# Reshaping a minibinder for a nucleotidyltransferase domain

The target is a nucleotidyltransferase domain-containing protein from Eubacteriales.

Target sequence: MLEDFINTLKELSENDPYIESVIIVGSYARGTNKKSSDLDIVIITSNKKEMITNQNFIQGFGDVSQKRTEYYGACTSVRVWYKNGQEIEFGFVEPSWIEKPLDNGTNKVLSDGYKIVLDKKRHFENLIL

Starting binder: MTEEERKEKEEELIDAQQELKGLKENIALMKEVLPAMAKKIADVDEDDDELKEKYVANYIDAVQGFKDIKKRFKVVIAEIEELEAELA

Here is the predicted structure of the unmutated complex.
């Protein structure tokens, strides 16, 4: 269930000293998701290189069936298909992704709708889009 | 070319230059990530086949990603050169 995933996501992220913020984007953030919709997560981390190298974070949500890494400029996306049928996209970005002035890509993602799961560094406090 | 066509090509050039910057950053990232992944594979206990298979799969995915980045880098370089020539 989505609720269990969000609780796990928050717990793992709180316990990682390098993760600064975690947000939900896409259809789940807008409330337009279907059961077939993938869950889109953005993780703001000062340790992106290590997270991409070891990929232990994505293992914390279940058994992985398949995954694919895609590179969208500052965002490294790891799309994961879990054996339970869930499809989750983890977008790993560095704190510079949220630095003002926001680039057009960041602005589009956030303006399309986001929900805060965790914001240790107050990146989203008083954010104007 | 028309004024409108020139403006469109100038915007395309800016977009391509921004993409090139991201590609350079991702090339630098992968030059660090791939050797670190190879070290994780080498450090797996010799009887832990499940963990070794997981790390090898991670490495194969990353190698394909690096190939894709390098291929796109060459394409974007050529696009920039072409746009610069057209705008000269």

All structures and effects of sequence changes described here are computed predictions, not measurements.

## Mutant 1

Q: Would p.Lys54Gln be a step backward for this binder?

A: No, it is a predicted step forward and becomes the template, the design on which further replacements are made. Both side chains sit in helix 2 against target Gln59. The contact is unchanged, so the benefit may come from removing a positive charge.

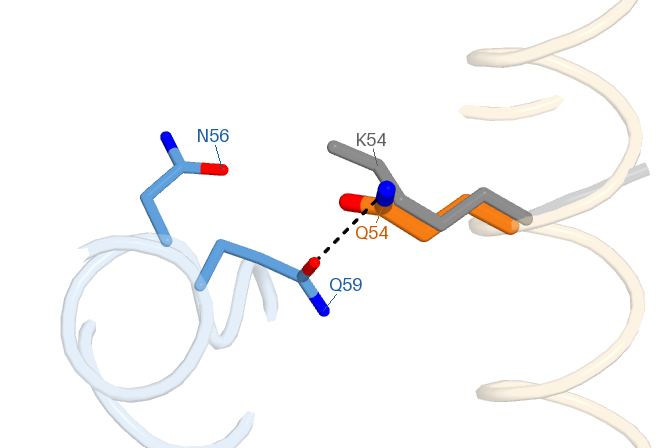
Binder p.Lys54Gln near target Asn56 and Gln59, with the old side chain gray, the new one orange and target residues blue. Each close-up shows one of several predicted models, with close polar atoms joined by dashes; the text goes by what most predictions agree on, which may be fewer bonds.

## Mutant 2

Q: Do p.Met30Phe and p.Asp61Ala strengthen or weaken the complex?

A: They weaken it greatly in the prediction, so the template stays. In helix 1, Phe30 lies against target Thr76, whereas methionine meets Tyr71. In helix 2, Ala61 forfeits aspartate's salt bridge to target Lys67 and hydrogen bonds to Thr69. Losing that polar anchor is a plausible cause, though neither replacement is tested alone.

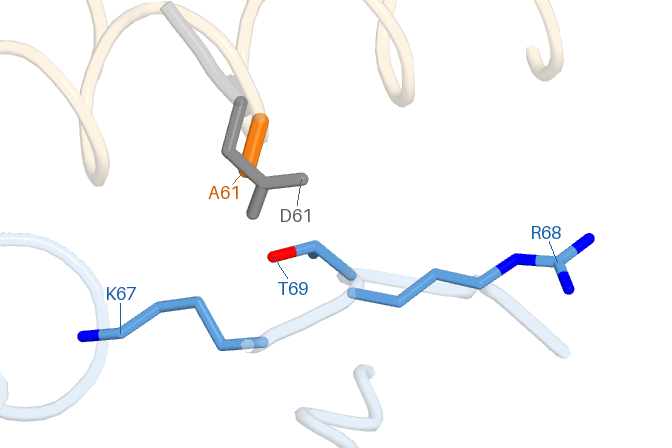
Binder p.Asp61Ala beside target Lys67, Arg68 and Thr69.

## Mutant 3

Q: p.Glu32Tyr with p.Ala36Val: keep or toss, binding-wise?

A: Either. Predicted binding is about the same, and the template is retained. In helix 1, Tyr32 trades a salt bridge with target Lys49 for a hydrogen bond to Glu50. Val36 settles against target Thr53 as binder Lys40 leaves it, so gains and losses may cancel.

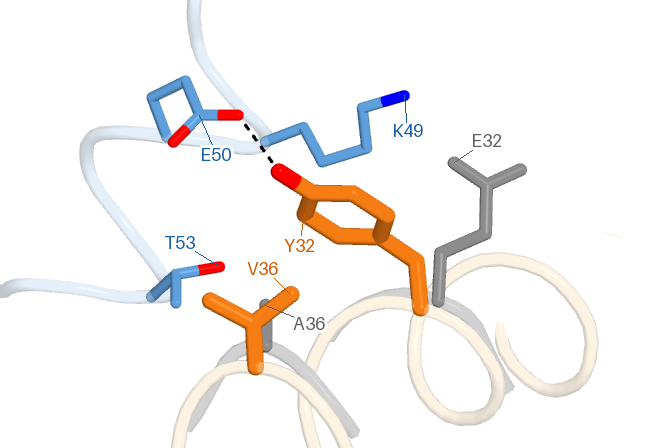
Binder p.Glu32Tyr and p.Ala36Val with target Lys49, Glu50 and Thr53.

## Mutant 4

Q: I'm deciding whether to order the p.Ile27Phe, p.Lys40Gln, p.Tyr55Ala mutant. Does it bind better or worse than the template?

A: Worse; expected binding drops. Gln40 touches target Thr53 but lacks lysine's salt bridge to Glu50 and contact with Asn54, which may explain the decline. Ala55 loses a glancing contact with target Asn54 and Asn56, while binder position 27 has no steady partner either way.

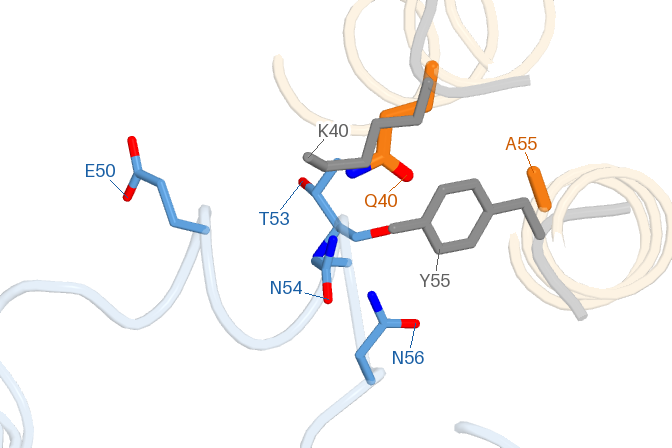
Binder p.Lys40Gln and p.Tyr55Ala with target Glu50, Thr53, Asn54 and Asn56.

## Mutant 5

Q: Could you help me check whether the p.Glu32Gly, p.Asn58Asp version is a better binder than the template?

A: It is modelled as a poorer one. Asp58 turns a hydrogen bond with target Lys67 into a salt bridge, but Gly32 gives up the bridge to target Lys49, and the binder shifts. Glycine may also loosen helix 1.

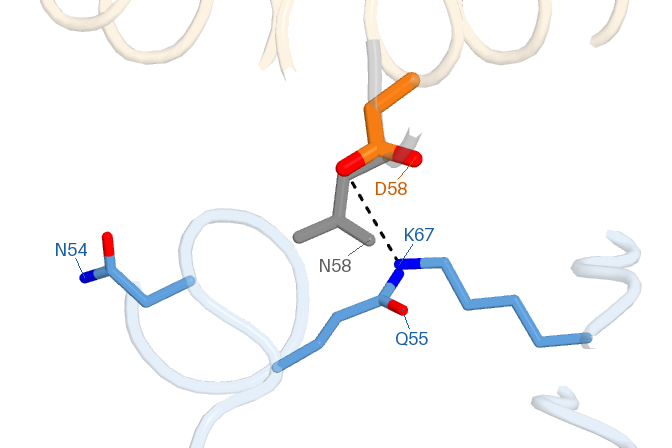
Binder p.Asn58Asp near target Asn54, Gln55 and Lys67.

## Mutant 6

Q: Would p.Val33His, p.Met37Leu and p.Ile69Gly set this binder back?

A: Yes, predicted binding worsens sharply. In the template, Val33 grazes the target helix around Ile52, Met37 rests on target Thr53, and Ile69 on target Tyr71. The mutant cannot be placed reliably, so its contacts cannot identify a culprit.

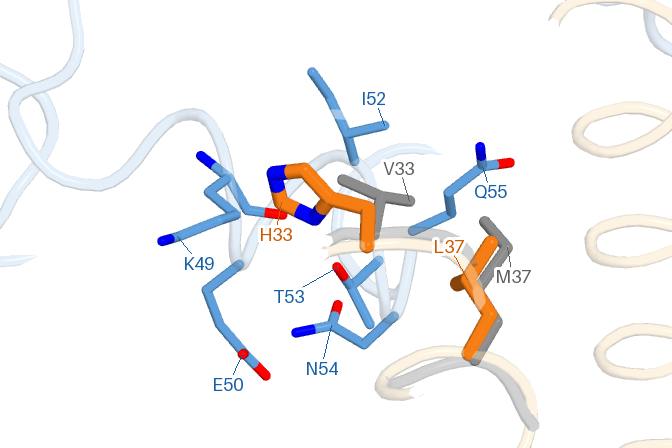
Binder p.Val33His and p.Met37Leu, overlaid on the template's pose near target Lys49, Ile52 and Thr53.

## Mutant 7

Q: Is the complex stronger or weaker with p.Asn26His, p.Glu32Lys and p.Asp61Gln?

A: Much weaker, by prediction, with no dependable binding arrangement. The original side chains hydrogen-bond to target Gly73 and Thr69 and pair with target Lys49 and Lys67. Lys32 might repel target Lys49, but its share of the damage is unknown.

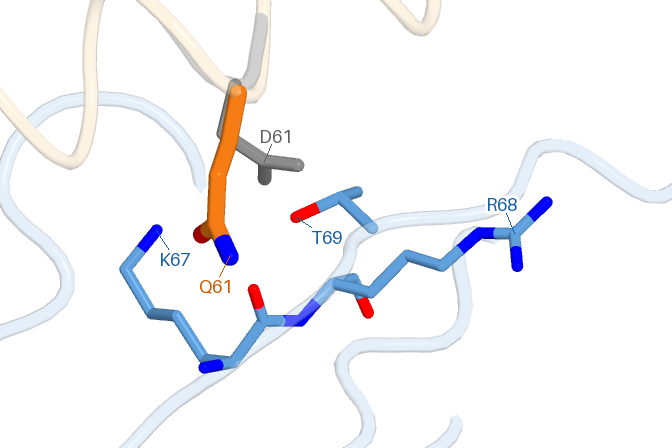
Binder p.Asp61Gln, overlaid on the template's pose beside target Lys67, Arg68 and Thr69.

## Mutant 8

Q: p.Met30Leu plus p.Tyr55Arg: keep or toss?

A: Either. Computed binding hardly moves, and the template stays. Leucine preserves methionine's hydrophobic contact with target Tyr71, suggesting that either aliphatic side chain suits this ring. Binder position 55 goes from marginal contact to nothing steady.

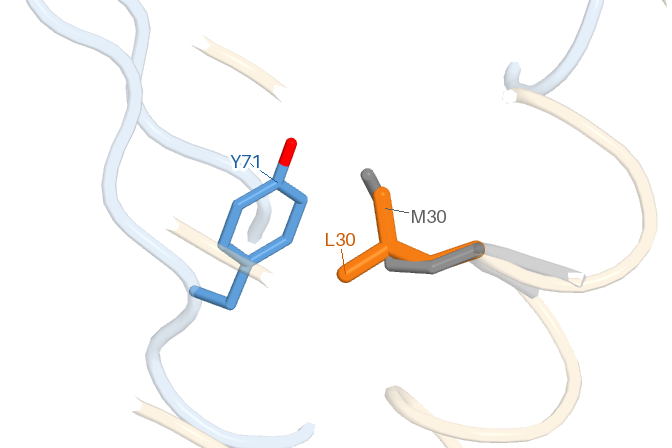
Binder p.Met30Leu beside target Tyr71.

## Mutant 9

Q: Before I order it, does the p.Met37Gln, p.Ala57Met, p.Ile69Gly mutant bind better or worse than the template?

A: Far better in the prediction, and all three replacements carry forward. Gln37 still rests on target Thr53, and its amide adds hydrogen bonds to the backbone of Ile52 and Thr53, which methionine cannot donate. Met57 begins to brush the target around Ser65, while Gly69 nearly lets go of target Tyr71.

Elsewhere, binder Asp15 and Gln18 gain hydrogen bonds to target Asn104, and Asp61 loses its salt bridge to target Lys67. The new hydrogen bonds plausibly help, but no single replacement can be credited.

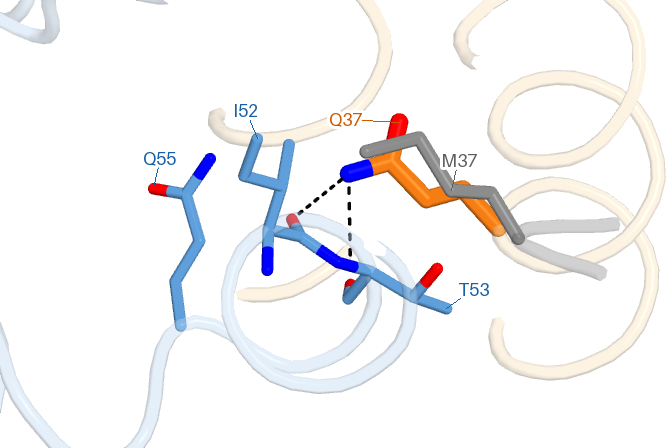
Binder p.Met37Gln with target Ile52, Thr53 and Gln55.

## Mutant 10

Q: My supervisor asks: is the p.Leu23Ile, p.Gln54Gly, p.Asp61Glu version a better binder than the template?

A: No, it is predicted to be poorer. Glu61 restores the salt bridge to target Lys67 and keeps the Thr69 hydrogen bonds. However, Gly54 loses target Gln59, Ile23 loses target Tyr71, and binder Asn26 sheds hydrogen bonds to target Gly73, Cys75 and Thr76. These losses may outweigh the charge pair.

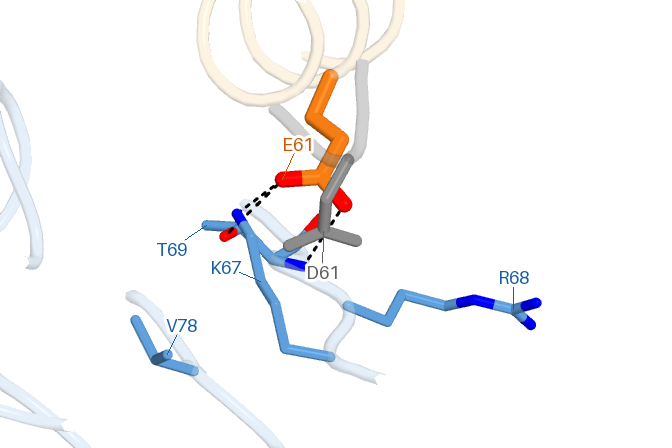
Binder p.Asp61Glu with target Lys67, Arg68, Thr69 and Val78.

## Mutant 11

Q: Would p.Ile14Met, p.Ile27Val and p.Phe66Met be a step backward?

A: Yes, a large one in modelled binding. The shorter Val27 no longer reaches target Tyr71, Met14 loses a light touch on target Asn104, and Met66 skims Tyr71 as phenylalanine does. Binder Gln18 and Asn26 also lose hydrogen bonds to the target backbone. These modest changes only partly explain the drop.

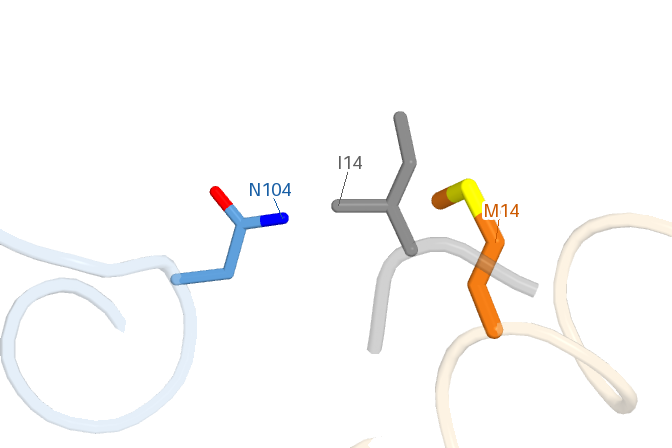
Binder p.Ile14Met near target Asn104.

## Mutant 12

Q: Do p.Gly22Leu, p.Glu25Ile and p.Leu29Gly strengthen or weaken the complex?

A: They severely weaken the predicted complex, leaving its geometry uncertain. In the template, Gly22 and Glu25 skirt the target's Gly73–Ala74 loop, and Leu29 lies against target Lys48 and Lys49. Leu22 might crowd the loop, while Gly29 has no side chain to cover the lysines' hydrocarbon stems.

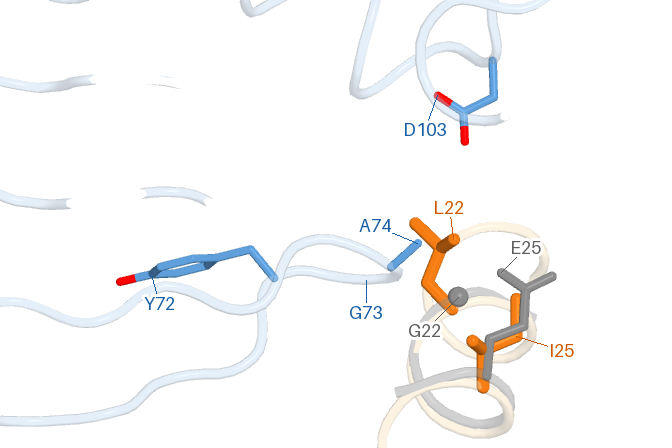
Binder p.Gly22Leu and p.Glu25Ile, overlaid on the template's pose near target Tyr72, Gly73, Ala74 and Asp103.

## Mutant 13

Q: p.Lys40Leu with p.Ile60Thr: keep or toss?

A: Keep; predicted binding improves, making this the template. Lys40 meets only target Asn54, whereas leucine also covers Thr53, whose methyl group suits a nonpolar neighbor. Binder position 60 has no steady contact before or after, though an indirect contribution is possible. Binder Met57 gains contact with target Val64, and binder Gly65 a backbone hydrogen bond to target Tyr71.

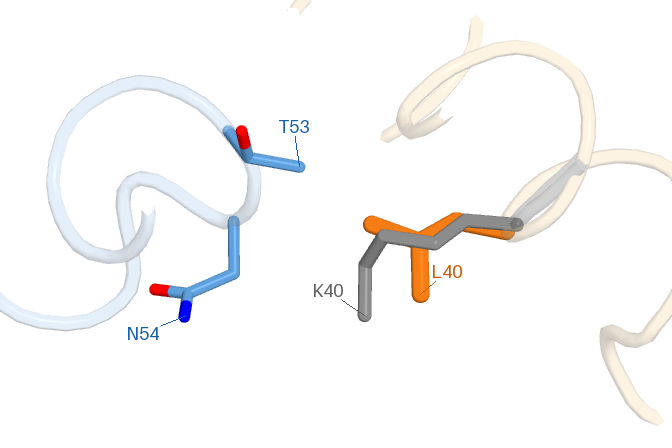
Binder p.Lys40Leu beside target Thr53 and Asn54.

## Mutant 14

Q: I'm considering ordering p.Gln54Glu. Does it bind better or worse than the template?

A: Neither; expected binding is about the same, and glutamine stays. Glutamate still lies against target Gln59 but loses the hydrogen bond, suggesting that this bond is dispensable.

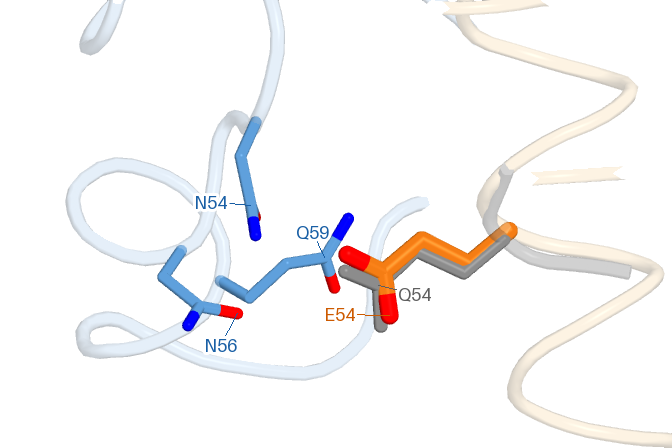
Binder p.Gln54Glu with target Asn54, Asn56 and Gln59.

## Mutant 15

Q: I would be grateful for a check: is the p.Gln37Tyr, p.Met57Tyr, p.Gly69His version a better binder than the template?

A: No, it is predicted to be far poorer and finds no convincing placement. Rings replace residues facing target Ile52 and Thr53, the stretch around Ser65, and Tyr71. Crowding or the loss of binder Gln37's hydrogen bonds could be responsible.

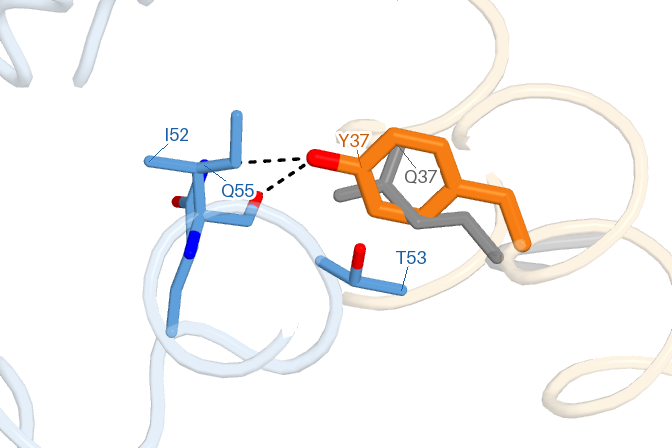
Binder p.Gln37Tyr, overlaid on the template's pose near target Ile52, Thr53 and Gln55.

## Mutant 16

Q: Would p.Gly22Ser be a step backward?

A: Yes, computed binding worsens. Serine presses against target Gly73, where glycine only grazes the loop. No lost contact explains this; perhaps the close approach leaves little room for a side chain.

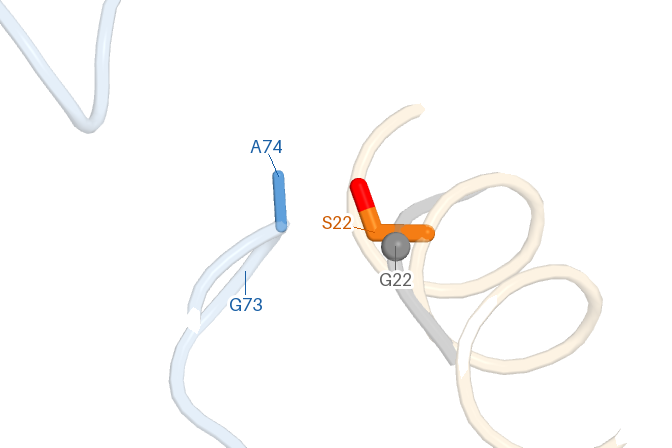
Binder p.Gly22Ser beside target Gly73 and Ala74.

## What this target wants

The best design is mutant 13, predicted to bind far better than the start. It carries p.Met37Gln, p.Lys40Leu, p.Lys54Gln, p.Ala57Met, p.Ile60Thr and p.Ile69Gly.

Final binder: MTEEERKEKEEELIDAQQELKGLKENIALMKEVLPAQAKLIADVDEDDDELKEQYVMNYTDAVQGFKDGKKRFKVVIAEIEELEAELA

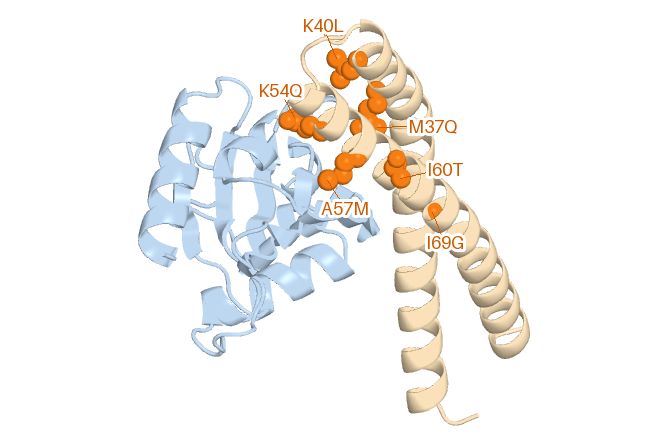
The final complex, with the target pale blue, the binder pale orange and side chains that differ from the start as orange spheres.

The predictions favor polar side chains that hydrogen-bond to the target's backbone: binder Gln18 to Asn104, Asn26 to Gly73 and Cys75, Gln37 to Ile52 and Thr53, and Asp61 to Thr69.

Around these, they favor aliphatic packing: binder Leu23 and methionine or leucine at 30 against target Tyr71, Leu29 against the target lysines at 48 and 49, Leu40 against target Thr53, and Met57 near target Val64. Binder Glu32 complements target Lys49, and position 54 fares better with glutamine than lysine, with glutamate also tolerated.

They disfavor even a small serine at binder position 22. On the less certain evidence of combined replacements, they also discourage glycine at 29, 32 or 54, aromatic rings at 37 and 57, and removing the carboxylate at 61.